# Nanobody edits at the interface with Sm protein F

The target is Sm protein F.

Target sequence: MSLTIKNPKQLLQELTGKSVAVKLKWGMEYRGVLKSFDNYMNFQLLNTEEYIDGVSQGNLGECLIRAHMP

Starting nanobody, numbered sequentially along the chain: QLQLVETGGGLVKPGGSLRLSCVVSGFTSDNYLSAWVRQAPGKELEWVSSINGRDGDTYYEDSVKGRFTISTDNAKNTLYLQMSSLKPEDTAVYYCARFDLGEIPTIYWGQGTQVTVSS

This is the structural model for those sequences.
Amino acid sequence: MSLTIKNPKQLLQELTGKSVAVKLKWGMEYRGVLKSFDNYMNFQLLNTEEYIDGVSQGNLGECLIRAHMP
Amino acid sequence: QLQLVETGGGLVKPGGSLRLSCVVSGFTSDNYLSAWVRQAPGKELEWVSSINGRDGDTYYEDSVKGRFTISTDNAKNTLYLQMSSLKPEDTAVYYCARFDLGEIPTIYWGQGTQVTVSS
Repeated sequence: MSLTIKNPKQLLQELTGKSVAVKLKWGMEYRGVLKSFDNYMNFQLLNTEEYIDGVSQGNLGECLIRAHMP
Repeated sequence: QLQLVETGGGLVKPGGSLRLSCVVSGFTSDNYLSAWVRQAPGKELEWVSSINGRDGDTYYEDSVKGRFTISTDNAKNTLYLQMSSLKPEDTAVYYCARFDLGEIPTIYWGQGTQVTVSS
């Protein structure tokens, strides 16, 4: 990762096309390739695997993750 | 695992001050970017401030520069946003976010805290 990144939008642009994890409250985690993000911090992931409390729940394919909603 | 909890929101008069806290729990490294973002009703998210965990370098959106200060207290694993000279246009839900730049970059979000600046 670039040591000069100063803001979250620039960071998310650099992460686009790469494998990332998105952790939400209540132990949910989604791991996949970041396809896109929007100005409401929704993340579109490819080849997405869902984890609950560290236990894989399966692959969801392409999905939209709403980082600031339950 | 890392969790983020925001506190410190509330109602404050214009010109007032408020400090937001975001408690970070779990394992962490210094290879991260922490940020405050806000969303006013019906508006897009606005990046307010960020701090790099490795070198402490900071960023501020122009509209808050000189009025807001981002900081960390590593002993308490807490991220702060000190807000001064508050204006009605600062009214928003404020979110704490963390970007851990480990082997798999991991994005964490808090639930938000309401800040209302009104006479």

All structures and binding effects here are model predictions, and experiments might show something different.

## CDR2 and the target's N-terminal loop

If S50→R/N52→I/D55→S/Y108→Q is made in the starting binder, predicted binding goes up. Binder position 50 stays against target P8, while its hydrogen bond moves from the backbone of target K6 to that of I5. Binder positions 52 and 55 give up faint contacts around target L3, and Q108 meets target K23 as the tyrosine did. These contacts do not single out a cause. The mutant becomes the reference, the best design so far, on which further edits are made.

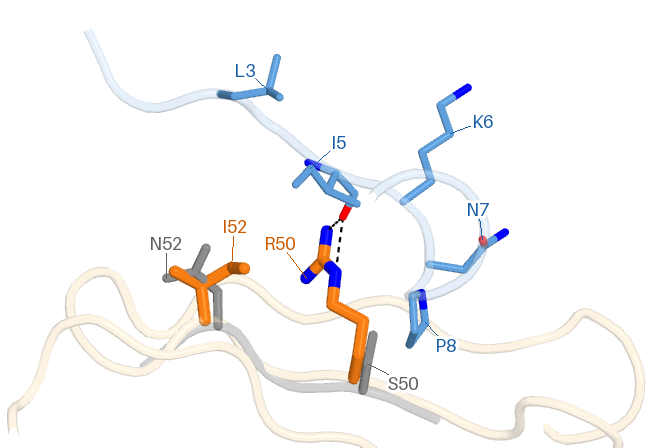
S50→R and N52→I near target I5, K6 and P8, with old side chains gray, new ones orange and target residues blue. Throughout, dashed lines are the polar contacts of just the one model drawn; the text follows the consensus of the predictions, so the two can differ.

## CDR3 and the target's strand and helix

With F99→N/I104→P/T106→R/I107→V on the binder, predicted affinity falls far below the reference, and no reliable bound arrangement emerges. In the reference, binder F99 covers target helix residues P8, L11 and L12, while binder I104, T106 and I107 follow the target strand from V20 to K23. A polar asparagine probably suits the hydrophobic helix face poorly, and the other edits may disturb the strand pairing.

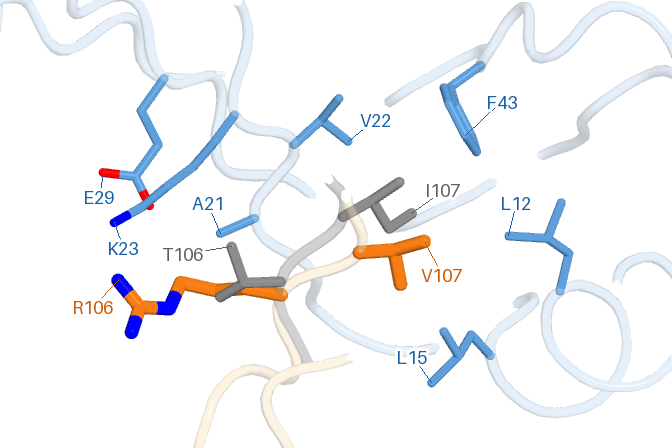
I107→V and T106→R beside target A21, V22, K23 and F43.

Edited by I104→G/I107→V, the binder is expected to bind far less strongly. Its placement becomes uncertain, so only the old contacts are informative: binder I104 rests on target V20, and binder I107 on target F43. Both edits remove hydrophobic bulk, and glycine also loosens the backbone, which suggests that this stretch of CDR3 depends on a close side-chain fit.

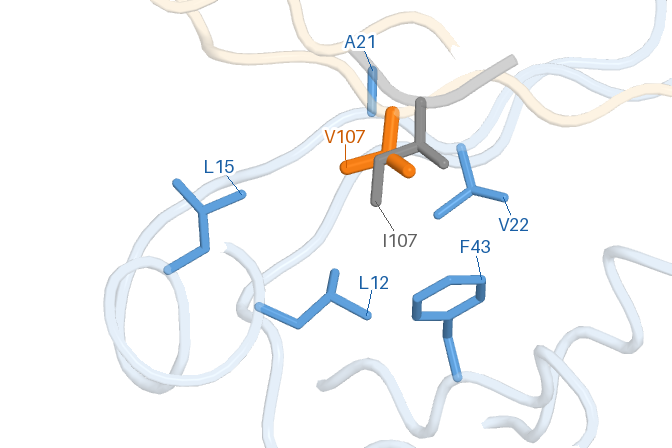
I107→V among target L12, L15, V22 and F43.

L33→M/R50→L weakens predicted binding. Binder M33 keeps the contact with target I5 and adds L11. Binder L50 lies along target K6 and N7, without the arginine's hydrogen bond or its contact with P8, and binder F99 loses target L12. A leucine side chain cannot hydrogen-bond to the loop's backbone, which may account for part of the loss.

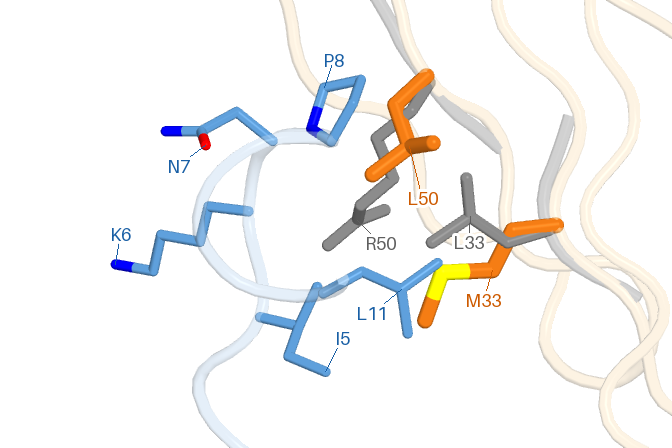
R50→L and L33→M near target I5, K6, N7 and L11.

In the L33→G/A35→Y/F99→R/P105→D mutant, modelled binding is far weaker than in the reference, with no dependable structure for the complex. Binder F99 and P105 had covered nonpolar target residues, including L11, L12 and L15, where charges would probably be costly to bury. Removing the side chain at binder position 33 and enlarging position 35 beside target P8 could add to the damage.

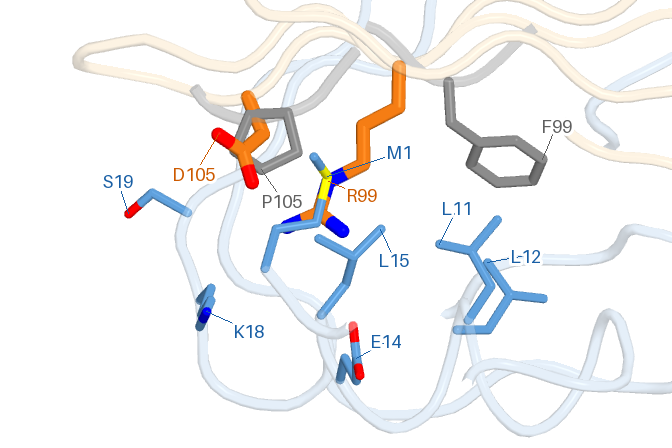
F99→R and P105→D facing target L11, L12 and L15.

## The strand pairing and its flanks

If L33→V/I104→W/T106→F/I107→M is made, predicted binding drops sharply, and the binder cannot be placed with confidence. The new residues are all hydrophobic, so that property alone is not enough. Large rings may fit badly where binder I104 and T106 met target V20, A21 and K23, and methionine may not reproduce the isoleucine's fit against target F43.

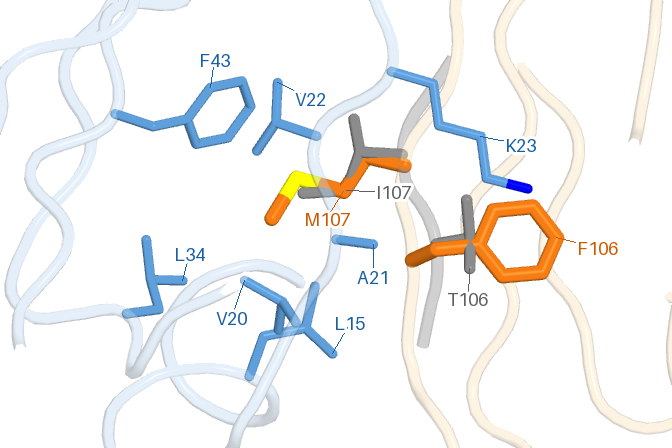
I107→M and T106→F beside target A21, K23 and F43.

With R50→W/I107→K on the binder, computed affinity is greatly decreased. Binder K107 retains the backbone hydrogen bonds to target A21 and K23, lies against V22 and F43, and adds a hydrogen bond to the M41 backbone. Binder W50 bonds to the backbone of target K6, while binder F99 loses target P8. The cost of a charge in nonpolar surroundings plausibly outweighs the added bonding, although the bulky tryptophan may share the blame.

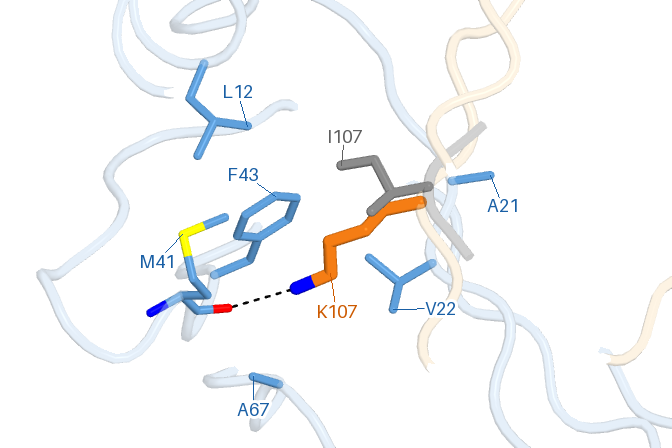
I107→K among target V22, M41 and F43.

Edited by Y59→W/P105→L, the binder is predicted to hold the target much less strongly. Binder Y59 had touched target K6, and binder P105 had sat against target L15 while pairing with the A21 backbone. The mutant has no trustworthy bound geometry. Leucine may fit the start of the pairing poorly, but its effect cannot be separated from that of the tryptophan.

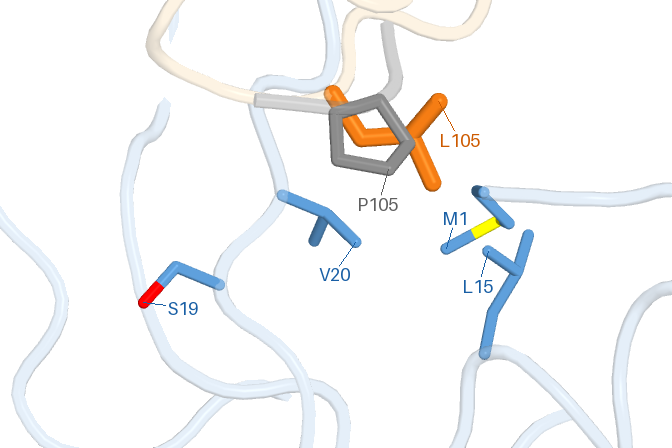
P105→L near target L15, S19 and V20.

L33→A/R50→S/T106→A/I107→L weakens modelled binding. Binder L107 preserves the strand pairing and the contact with target F43, and also reaches target L12. Binder S50 bonds to the backbone of target K6. The alanines cover less surface, with binder position 33 losing target I5 and position 106 losing target A21, which may outweigh anything the leucine adds.

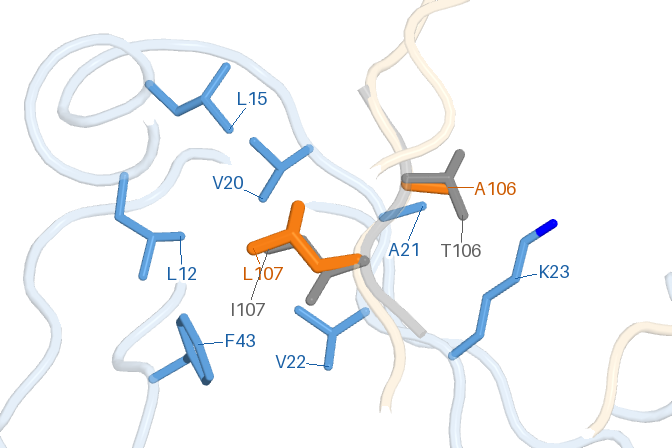
I107→L and T106→A beside target L12, A21, K23 and F43.

In the L33→Y/R50→S/S55→D/P105→A mutant, the predicted association is far weaker than in the reference. Binder A105 keeps the proline's contacts, and D55, like the serine, has no steady partner. Binder Y33 settles on target P8 and L11, while binder F99 loses P8 and binder S50 only grazes the target loop. The tyrosine may be crowding its neighbors. New hydrogen bonds from binder W109 and G110 do not make up the difference.

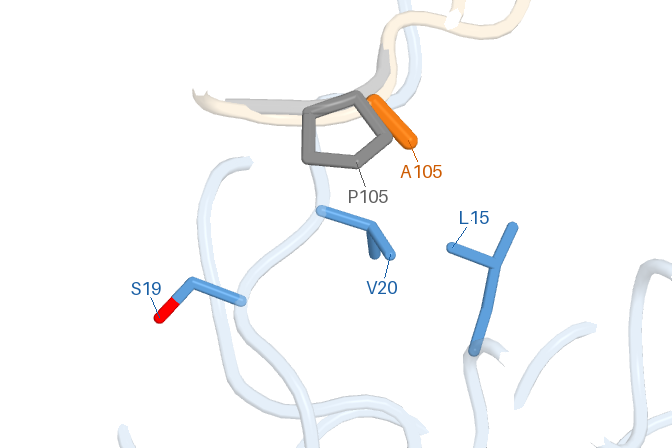
P105→A near target L15, S19 and V20.

If R50→N/Y59→R/P105→H/Q108→R is made, predicted binding stays about level. Binder H105 retains target L15 and the backbone bond to A21, and also reaches M1 and K18. Binder N50 bonds to the backbone of target K6, and binder R108 still meets target K23. On the other hand, binder R59 only brushes the target loop, and binder T106 loses target A21. Gains and losses may cancel, and the reference is kept.

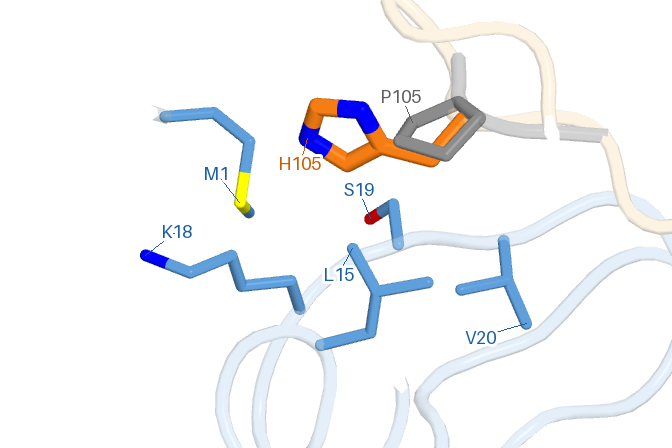
P105→H among target M1, L15 and K18.

With R50→S/D57→E/P105→G/I107→L on the binder, expected affinity is lower than in the reference. Binder E57 forms a salt bridge with target K6 where the aspartate had no steady contact, and binder S50 bonds to the same lysine's backbone. Binder G105 and L107 maintain the strand pairing, but glycine gives up the contact with target L15. That loss, a looser backbone or the changed shape at position 107 may outweigh the salt bridge.

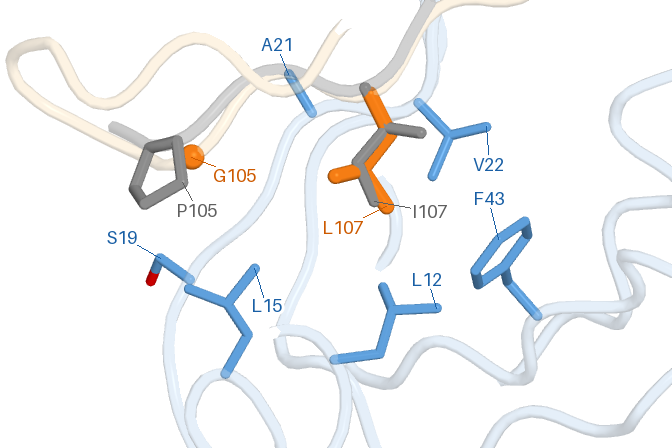
I107→L and P105→G beside target L15, A21 and F43.

Edited by S29→Y/R50→S/P105→A/Q108→Y, the binder is predicted to bind about as strongly, and the reference stands. Binder A105 keeps target L15 and A21, binder S50 bonds to the backbone of target K6, and binder Y108 stays on target K23. Position 29 has no lasting target contact in either form. Since R50→S and P105→A are tolerated here, the earlier large loss that included them more likely involves L33→Y or S55→D.

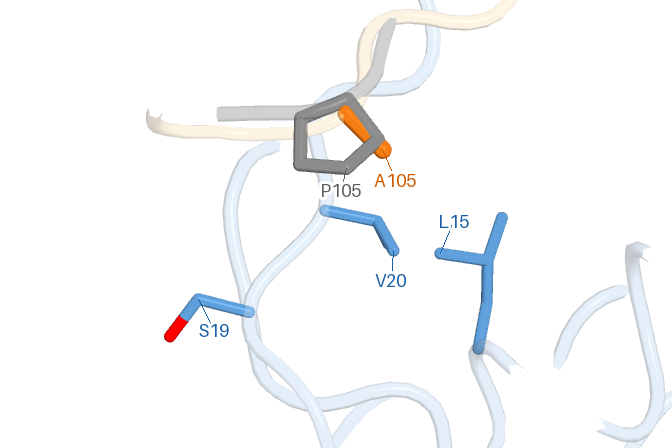
P105→A with target L15, S19 and V20.

## Contacts across the loop, helix and strand

R50→S/T106→V strengthens predicted binding. The restored binder serine hydrogen-bonds to the backbone of target K6 in place of I5. Binder V106 keeps target K23 but not A21, while binder Q1 gains target W26 and G27, and binder A35 closes on target P8. Valine retains threonine's strand-favoring branched shape and may better suit the aliphatic part of the lysine. R50→S has already appeared without a gain, which hints at the valine, though no mutant isolates it. Both edits pass into the new reference.

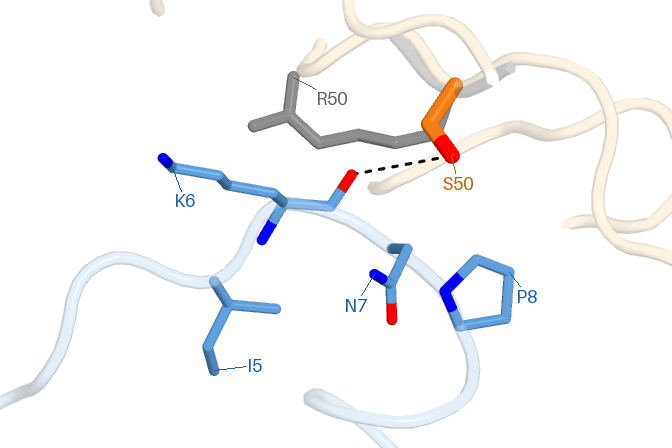
R50→S beside target I5, K6, N7 and P8.

In the L33→K/I52→L/P105→L/V106→D mutant, computed binding is far weaker than in the new reference, and the complex has no well-defined arrangement. Binder L33 had touched target L11, and binder V106 target K23, so charges now replace nonpolar contacts. Aspartate also tends to disfavor strands, and P105→L again changes the residue against target L15. Any of these could contribute.

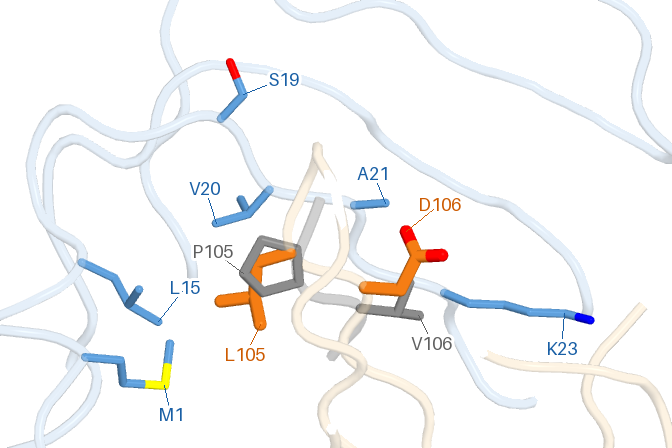
P105→L and V106→D near target L15, A21 and K23.

If Y59→E/F99→I/L101→P/V106→K is made, predicted binding goes down. Binder E59 adds a hydrogen bond to target N7, but binder I99 no longer reaches target P8, and binder P101 trades target L11 for L3. Binder A35 also loses P8. Thinner coverage of the helix is a plausible cause, as is the like charge that binder K106 places against target K23.

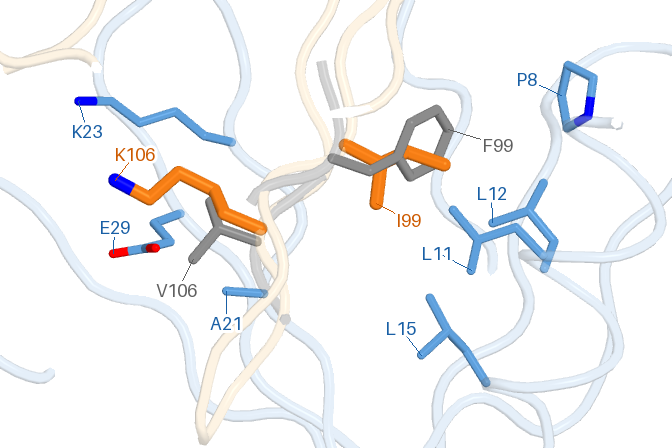
F99→I and V106→K with target P8, L11, L12 and K23.

With I52→F/F99→I/P105→L/Q108→G on the binder, modelled affinity falls steeply, and the new contacts are too uncertain to describe. The edits remove the aromatic ring over the target helix, the proline against target L15 and a side chain on target K23, while adding bulk near target I5. The recurrence of P105→L in large losses makes it suspect, though it always comes with other edits.

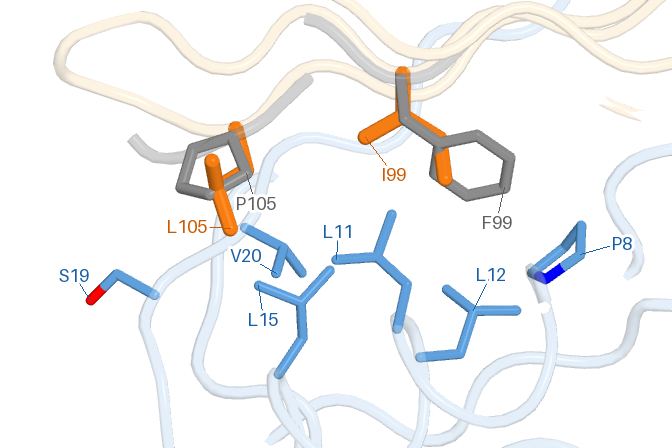
P105→L and F99→I facing target P8, L11, L12 and L15.

S50→V/P105→W greatly weakens predicted binding, leaving no convincing placement on the target. Valine lacks the hydroxyl with which binder S50 bonded to the backbone of target K6. Tryptophan may be awkward in the proline's space beside target L15, even though histidine was accommodated there. The reference is unchanged.

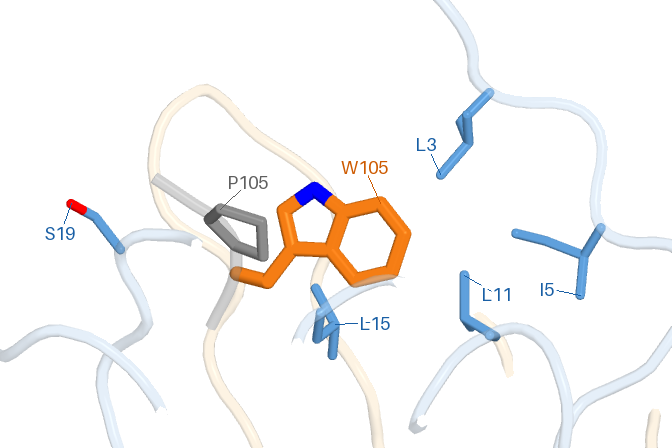
P105→W near target L11, L15 and S19.

## What the interface favors

The best design overall comes from the R50→S/T106→V mutant and differs from the start by N52→I/D55→S/T106→V/Y108→Q. It is predicted to bind better than the starting nanobody, and its interface is modelled with moderate confidence.

Final sequence: QLQLVETGGGLVKPGGSLRLSCVVSGFTSDNYLSAWVRQAPGKELEWVSSIIGRSGDTYYEDSVKGRFTISTDNAKNTLYLQMSSLKPEDTAVYYCARFDLGEIPVIQWGQGTQVTVSS

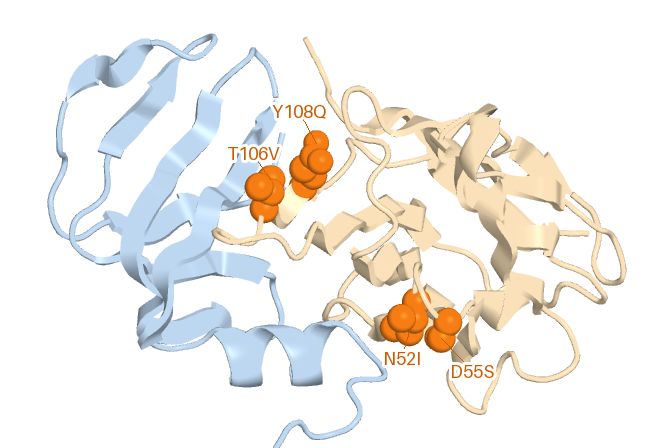
The final complex, with the target pale blue, the binder pale orange and side chains that differ from the start as orange spheres.

The predictions favor a CDR3 that pairs with the backbone of target A21 and K23 through binder positions 105 and 107, with well-fitted nonpolar side chains around it. In the binder, that means I104 on target V20, V106 on target K23, I107 on target F43, and an aromatic F99, helped by L33 and L101, over the target helix. Proline suits binder position 105 against target L15, with alanine and histidine tolerated in some combinations.

At the target's N-terminal loop, the favored designs give binder position 50 a side chain that can hydrogen-bond to the backbone, such as serine or arginine. Binder position 108 appears more permissive, accepting glutamine, tyrosine or arginine. Framework residues E44, L45, W47, Y95 and W109 extend the interface, but no edit tests them.

Because every mutant combines edits, the cautions are inferences. The predictions argue against charges facing the target's hydrophobic surface, leucine or tryptophan at binder position 105, and replacement of binder L33, F99, I104 or I107. An extra hydrogen bond or salt bridge does not rescue predicted binding in the mutants that disturb this core.